A site that mixes nonpolar side chains with an acidic group poses a problem of compromise: covering hydrocarbon is favorable, but stripping water from a carboxylate is costly. The target here, an aspartyl protease family protein from Bacteroidota (possibly a single domain of it), presented such a site to a nanobody. All structures and binding outcomes described here came from computation, and none was measured.

Target: MNIKLKIQKIPPGGSHIFVKGKIGGKKVTYLIDTGASKSVIDKTYVEKHFSELHVVESKHSTTGLGATYDKSSFITIPNIQIGDFIIPKKEFGLLDLSMINTAYQQAGLDPIIVIIGGDILLKYKGIIDYKNKLIKLYSK

Starting nanobody: EVQLVESGGGLVQAGGSLRLSCVASGITHSISSMAWYRQPPGNERDWVATIFRGFPSSADSVKGRFTVSRDNAKNTLYLQMNSLEPEDTATYYCWDLFRQIWGQGTLVTVSS

Computed backbone of the complex, before any changes:
């Protein structure tokens, strides 16, 4: 399935890739990030719109010299639409995206709710077509 | 294993400048999204500046005075702090967005 991308130049760093979709019937913006291994969803958005869903925590008890690890949290969200492409359910990592969305707002851009990473892109054989400004996803 | 180590903190007079460094070790590639936070004495950590996939941004309270940058070859995040004010006094932490790892922090004290 071919899904329209918005390719936004963001000086000095290059381009960011956005796609529209829906989560639970609500319109949202996704960022495509091939550098992210696991797809993530905004923690604040989940607290506001999916407070009834179970959050799974992974404890990080390791304290190293010069570093402290935060806990990792995960949530399974049903009925993900990337454009018109449907994912029945997907486990996301929870991250606070507020500082990124502040930066996007300062640049006049829509906030992002999900960062689509390598796990989705590999599973659905994602093809990012910069020429035609499309992402192609395949269920089989 | 990943470690973040901040350096470059110290005592500086108001109006002065400092450059903080955060060296990431145990990472061989893909450090593209990192941030600076600060914790003033007796307060919570506040966001200062982020570089996200090459896109820098900063909090309004430091905009125009602080600049975040990154040297990929050295796996180092920088915070250039100019026109320092006493309210900039804090422990400054670097943070890796996707790995959710904090450094130990470096203390900055700005005297009047």
């Amino acid at each position: 399935m071919n899904i329209k991308l918005k390719i936004q130049k963001i000086p000095p760093g290059g381009s960011h890739i956005f796609v529209k979709g829906k989560i639970g019937g609500k319109k949202v913006t996704y960022l495509i990030d091939t550098g992210a291994s696991k797809s993530v969803i905004d923690k604040t958005y989940v607290e506001k719109h999916f407070s009834e869903l179970h959050v799974v925590e992974s404890k990080h008890s390791t304290t190293g010299l010069g570093a402290t690890y935060d806990k990792s949290s995960f949530i399974t969200i049903p009925n993900i639409q990337i454009g018109d492409f449907i994912i029945p359910k997907k486990e996301f990592g929870l991250l606070d995206l507020s500082m990124i969305n502040t930066a996007y707002q300062q640049a006049g851009l829509d906030p992002i709710i999900v960062i689509i990473g390598g796990d989705i892109l590999l599973k659905y054989k994602g093809i990012i077509d910069y020429k035609n400004k499309l992402i192609k996803l395949y269920s089989k | 294993e990943v470690q973040l180590v901040e350096s470059g903190g110290g005592l500086v007079q108001a109006g002065g400048s400092l450059r903080l460094s955060c060296v990431a070790s145990g990472i061989t590639h893909s450090i593209s999204s990192m941030a600076w936070y600060r914790q003033p004495p007796g307060n919570e950590r506040d966001w200062v500046a982020t570089i996200f996939r090459g896109f820098p941004s900063s909090a309004d309270s430091v905009k125009g005075r602080f600049t975040v940058s990154r040297d990929n070859a050295k796996n180092t995040l920088y915070l250039q702090m100019n026109s320092l004010e006493p309210e900039d006094t804090a422990t400054y932490y670097c943070w890796d967005l996707f790995r959710q790892i904090w450094g130990q922090g470096t203390l900055v004290t700005v005297s009047s």

Numbering is sequential along each chain and follows no antibody scheme. Initially, the binder's CDR2 lay against target His16, Leu31, Asp33 and the helix bearing Met99 to Tyr104, while CDR3 reached target Ala36, Tyr69, Leu95, Ile100 and Ile115. Each variant was made from, and compared with, the best design up to that point, called the parent sequence.

S57Y with I101V ranked lower than the starting nanobody. In CDR2, tyrosine met target Ala103 just as serine had, whereas the shorter valine in CDR3 gave up isoleucine's contact with target Tyr69. Binder Arg53 also lost its backbone hydrogen bond to target His16, and the added bulk apparently offered little compensation.

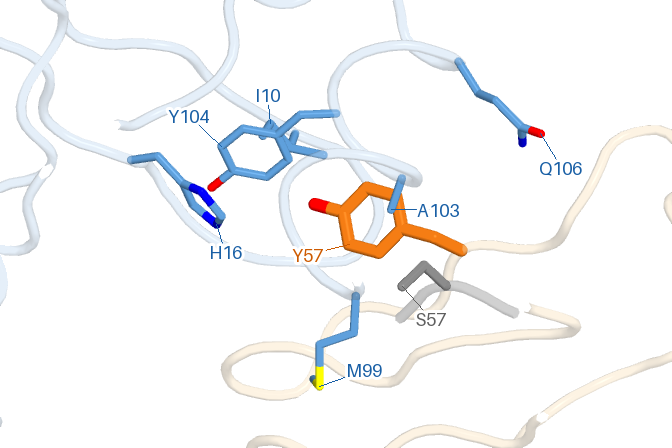
S57Y is shown with the old side chain in gray, the new in orange, and target residues including Ala103 and Tyr104 in blue. Only one of the repeated predictions is pictured each time, with dashes for its possible hydrogen bonds; the discussion ignores those that don't recur across predictions.

The pair F52Y and L97Y was predicted to be severely damaging. Binder Phe52 had nestled among target His16, Leu31, Ile100, Tyr104 and Ile115, and binder Leu97 against target Leu95 and Ile100. Two tyrosines may have overcrowded this largely nonpolar region, but no reliable bound arrangement emerged to show it.

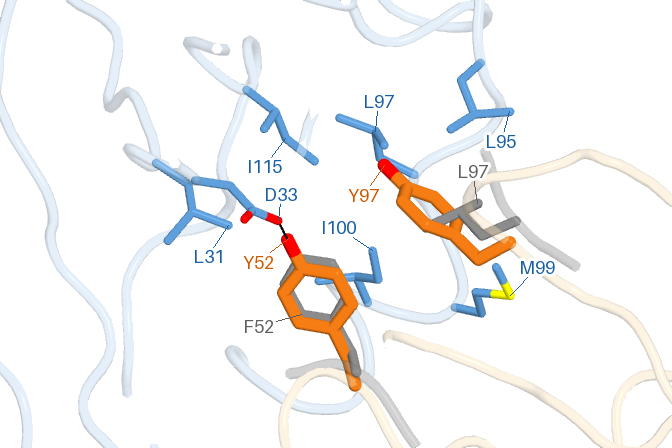
F52Y and L97Y are shown with target Leu31, Leu95, Ile100 and Ile115.

Combining F52I with R53S was expected to reduce affinity sharply. These CDR2 replacements removed both the aromatic ring and arginine's salt bridge to target Asp33. The binder could not be placed with confidence, and either loss could have been responsible.

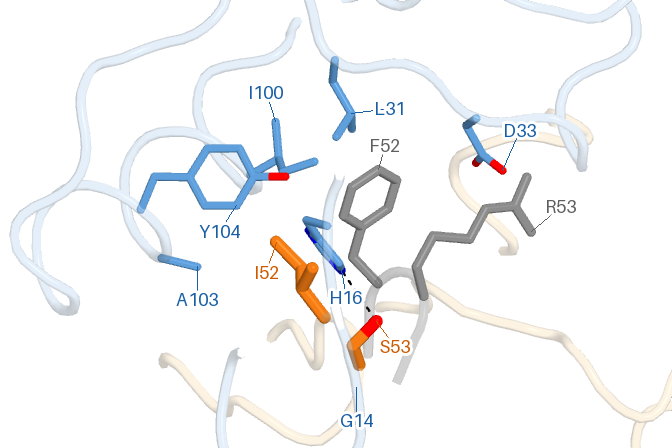
F52I and R53S appear with target His16, Leu31 and Asp33.

F55D with Q100D ranked far lower. In the parent sequence, binder Phe55 covered target Ile10, His16, Ala103 and Tyr104, and binder Gln100 rested on target Leu95. The variant's pose was uncertain, but bringing carboxylates to these mostly nonpolar surfaces would plausibly carry a heavy desolvation cost.

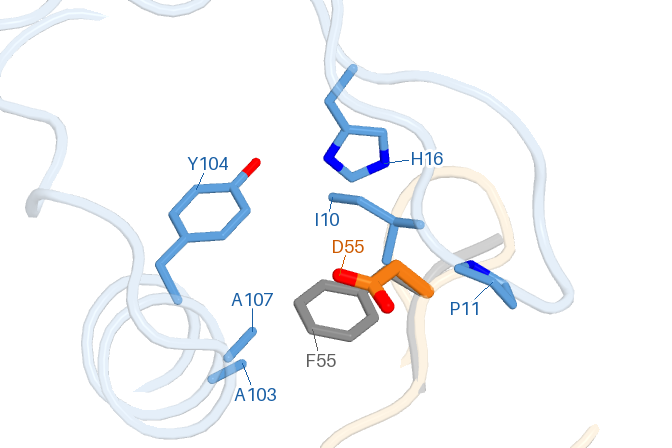
F55D is overlaid on the earlier design's pose, beside target Ile10, His16, Ala103 and Tyr104.

The replacements F55I and F98M were predicted to weaken binding. Isoleucine kept the partners of binder Phe55, but methionine in CDR3 only grazed target Leu95, where phenylalanine had engaged Ala36, Leu95 and Ile115. The binder also shifted. These contacts pointed to the missing ring at position 98, although that change was not tested alone.

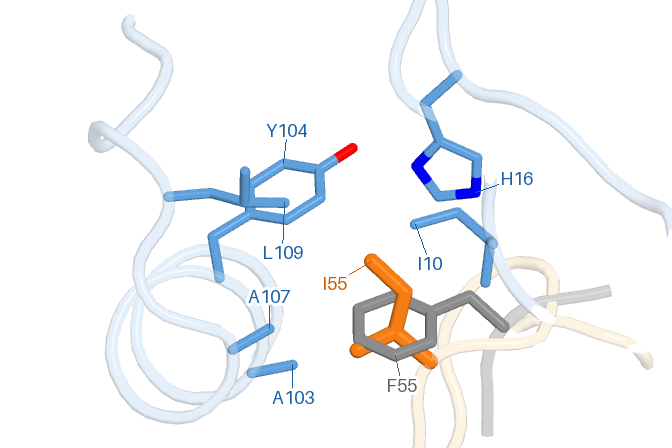
F55I is shown among target Ile10, His16, Ala103 and Tyr104.

R53E together with G54A was predicted to be very harmful. Glutamate preserved the backbone hydrogen bond to target His16 but put a negative charge beside target Asp33, and repulsion in place of a salt bridge was the likely penalty. Alanine, like the glycine before it, hardly reached the target around Pro12.

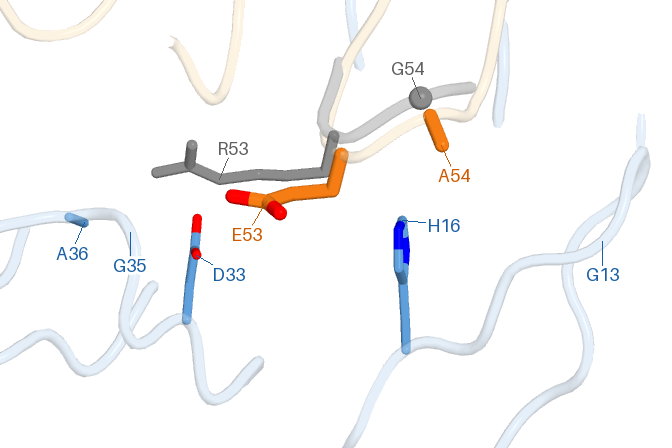
R53E and G54A appear with target Gly13, His16 and Asp33.

A variant carrying R53S and G54D ranked lower. Serine formed neither the salt bridge to target Asp33 nor the backbone bond to His16, and the new aspartate merely brushed target Pro12. Neighboring CDR2 residues lost packing as well, suggesting a looser fit across the loop.

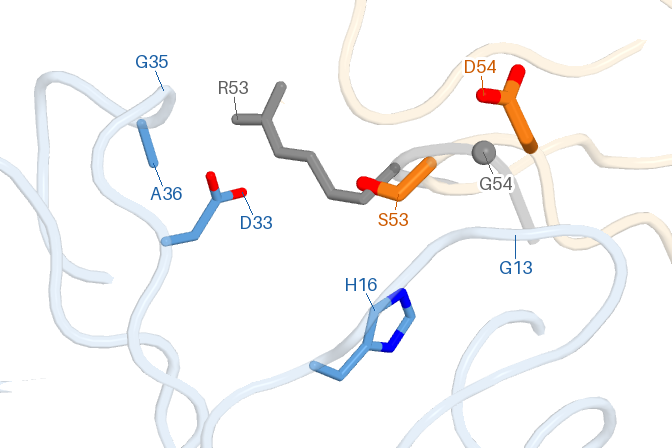
R53S and G54D are drawn with target Gly13, His16 and Asp33.

F52N with L97G was expected to reduce affinity greatly. Both original side chains had touched target Ile100; one became a small polar amide and the other disappeared. Lost hydrophobic surface was a reasonable explanation, though the variant gave no dependable pose.

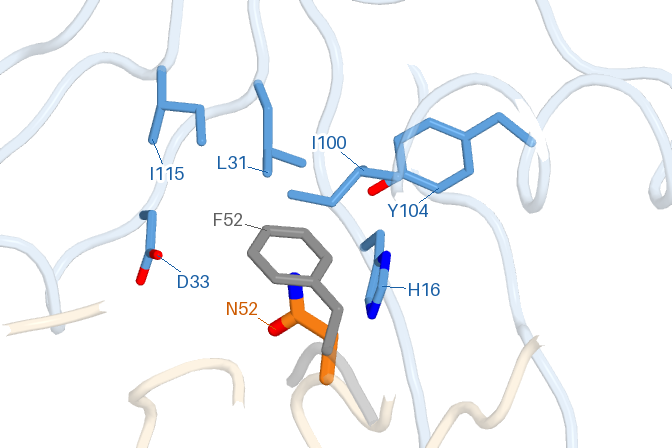
F52N is superimposed on the earlier design's pose, with target Leu31, Ile100, Tyr104 and Ile115.

Pairing F52Y with G54V was predicted to weaken binding. Tyrosine retained most of phenylalanine's partners and added a hydrogen bond to target Asp33, while valine scarcely met target Ile10. The binder moved, gaining some contacts but losing the bond from its Arg53 backbone to target His16 and the contact of its Leu97 with target Leu95. The new hydrogen bond seemingly did not repay the rearrangement.

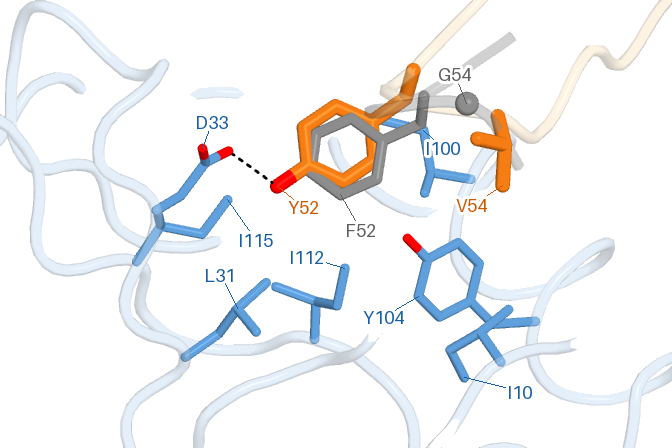
F52Y and G54V are shown with target Ile10, Leu31, Asp33 and Tyr104.

The variant with F55Y and F98L ranked far lower. One replacement added a hydroxyl to the ring that had covered target Ile10 and Ala103, and the other removed the ring that had met target Ala36, Leu95 and Ile115. Either could have spoiled the fit, and without a trustworthy pose the cause remained open.

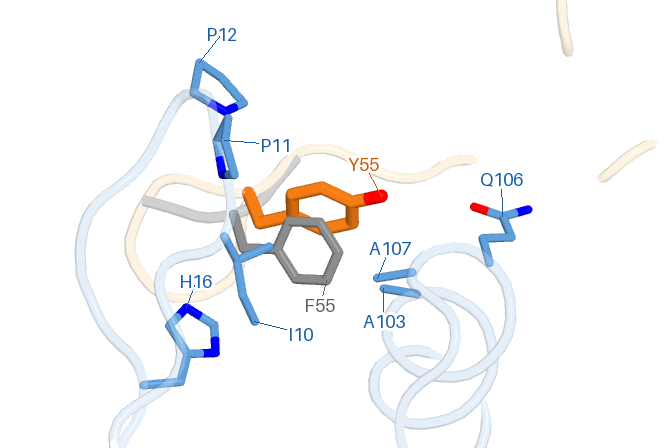
F55Y appears beside target Ile10, His16, Ala103 and Ala107.

T50V with R53F was predicted to be harmful. Valine lay against target Met99 as threonine had. Phenylalanine kept the backbone bond to target His16 and reached Leu31, but it covered Asp33 without offering a countercharge. The extra nonpolar contact probably could not make up for the salt bridge.

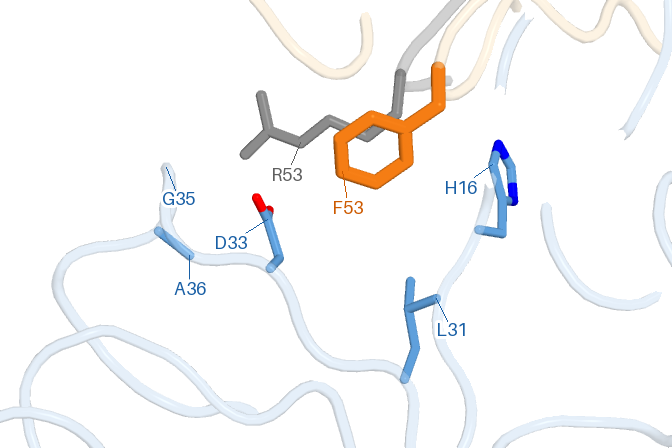
R53F is drawn with target His16, Leu31 and Asp33.

P56I with F98Y was predicted to be advantageous. Binder Tyr98 kept the ring's contacts with target Ala36, Leu95 and Ile115 and added a hydrogen bond to Asp33, while the backbone of binder Phe52 gained one to target His16. Isoleucine surrendered proline's contact with target Pro12 and found no steady substitute. Tyrosine was thus the likelier contributor, although an effect of isoleucine on loop shape remained possible. Both replacements entered the parent sequence.

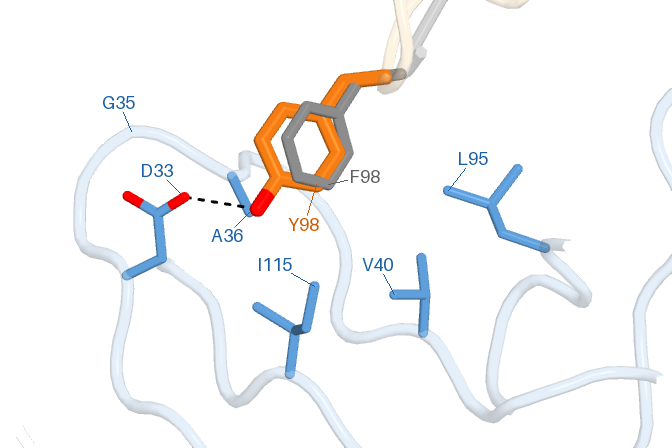
F98Y is shown with target Asp33, Ala36, Leu95 and Ile115.

F55L combined with Y98W was expected to enhance affinity. Leucine still met target Ile10, Ala103 and Tyr104, but no longer His16 or Ala107. Tryptophan retained tyrosine's nonpolar partners while giving up the hydrogen bond to target Asp33. Elsewhere, binder Gln100 gained a hydrogen bond to the backbone of target Asp96, but the contact changes were mostly losses and did not readily explain the result. Both replacements were carried forward.

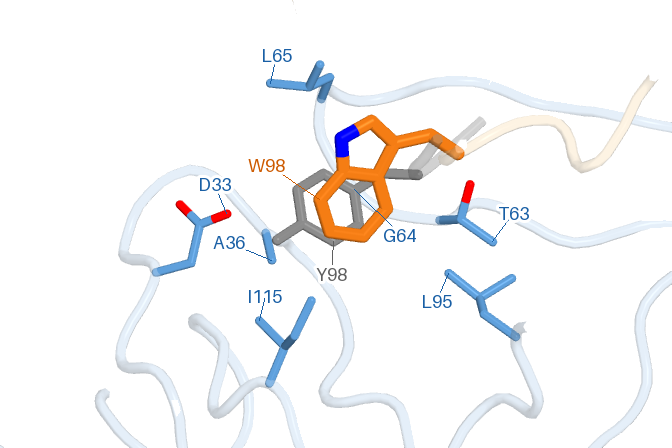
Y98W appears among target Asp33, Ala36, Leu95 and Ile115.

R53K and Q100R together were predicted to be tolerated, ranking about level with the parent sequence. Lysine reproduced arginine's salt bridge to target Asp33 and its backbone bond to His16, suggesting that either cation could serve. Binder Arg100 exchanged glutamine's contacts with target Leu95 and Asp96 for hydrogen bonds to the backbones of target Asp70 and Leu94. Neither replacement was kept.

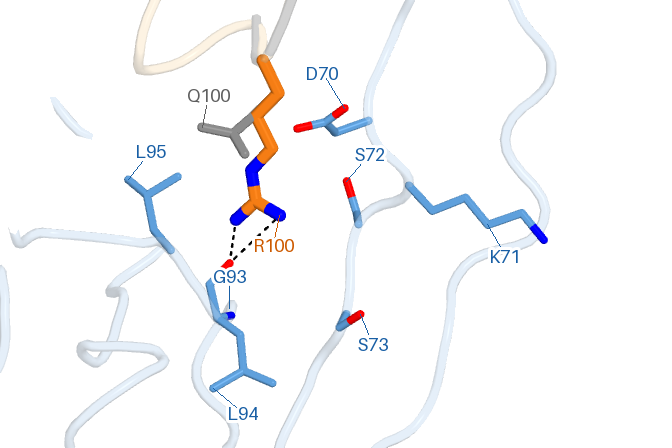
Q100R is shown with the earlier binder overlaid on the new pose, near target Asp70, Leu94 and Leu95.

S57G with W98Y ranked higher. The returning tyrosine restored the hydrogen bond to target Asp33. Glycine lost serine's bond to the backbone of target Ala103, but the backbone of neighboring binder Ser58 gained one to target Gln106. Binder Trp47 and Leu97 recovered their contacts with target Met99 and Leu95, respectively, while binder Thr50 lost some of its hold on the helix. The benefit could have come from the hydroxyl, a resettled CDR2 or both. This variant became the parent sequence.

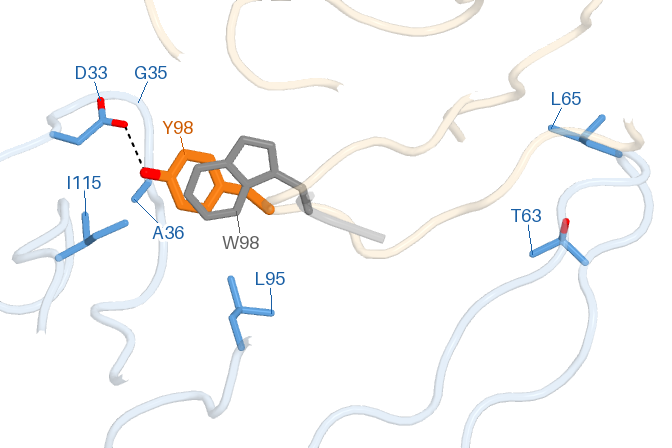
W98Y is drawn with target Asp33, Ala36, Leu95 and Ile115.

Introducing T50I and L55W was predicted to weaken binding greatly. Isoleucine still touched target Met99, and tryptophan kept leucine's three partners. However, binder Phe52 lost contact with target Tyr104 and binder Leu97 with target Ile100, even as Phe52 gained a backbone bond to target His16. The bulkier side chains may have pried the nonpolar center of the interface away from the helix.

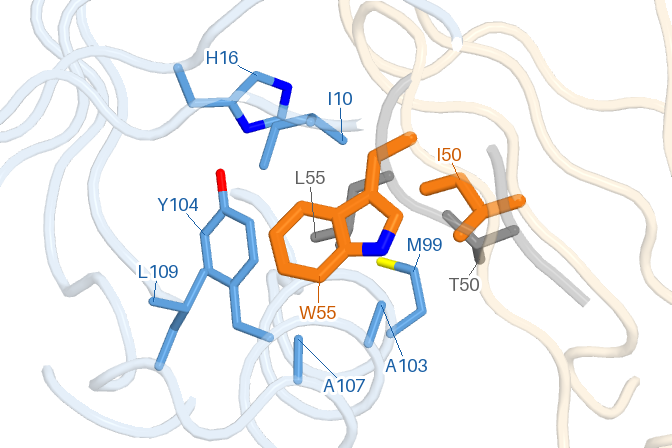
L55W and T50I appear with target Ile10, Met99, Ala103 and Tyr104.

The best design overall was the variant made with S57G and W98Y. It differed from the starting nanobody by F55L, P56I, S57G and F98Y, ranked far higher than it, and had a confidently predicted interface.

Final nanobody: EVQLVESGGGLVQAGGSLRLSCVASGITHSISSMAWYRQPPGNERDWVATIFRGLIGSADSVKGRFTVSRDNAKNTLYLQMNSLEPEDTATYYCWDLYRQIWGQGTLVTVSS

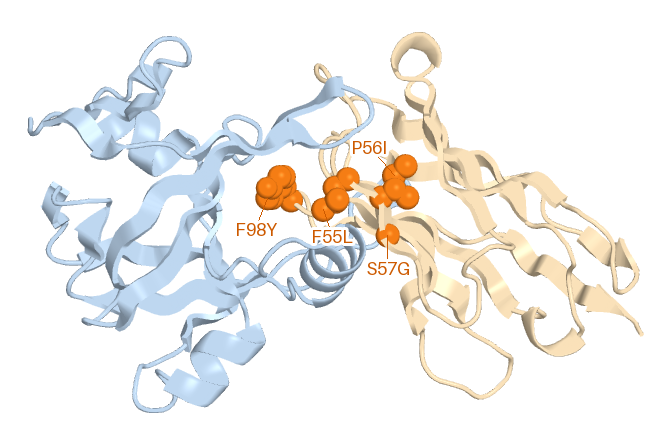
The whole final complex is shown with the target in pale blue, the binder in pale orange, and side chains that differ from the start as orange spheres.

The predictions favored a binder that covered this target's nonpolar surface while supplying polar partners for its Asp33. Binder Phe52 and Leu97 formed the hydrophobic center, against target Leu31, Leu95, Ile100 and Tyr104. Binder position 53 was best served by a cation, arginine or lysine, and position 98 by an aromatic ring, with tyrosine also able to bond to the carboxylate. A moderately sized nonpolar side chain such as leucine suited position 55, and glycine was compatible with position 57. Around these, binder Trp47 and Thr50 covered target Met99, while binder Gln100 to Trp102 ran along target Thr68 to Asp70, with backbone hydrogen bonds flanking the contact of Ile101 with Tyr69.

The predictions disfavored an acidic or neutral residue at binder position 53, carboxylates facing the nonpolar patches, replacement of Phe52 or Leu97, loss of the ring at 98, and added bulk at 50 and 55 together. Because every variant carried two replacements, these preferences for individual positions remained inferences.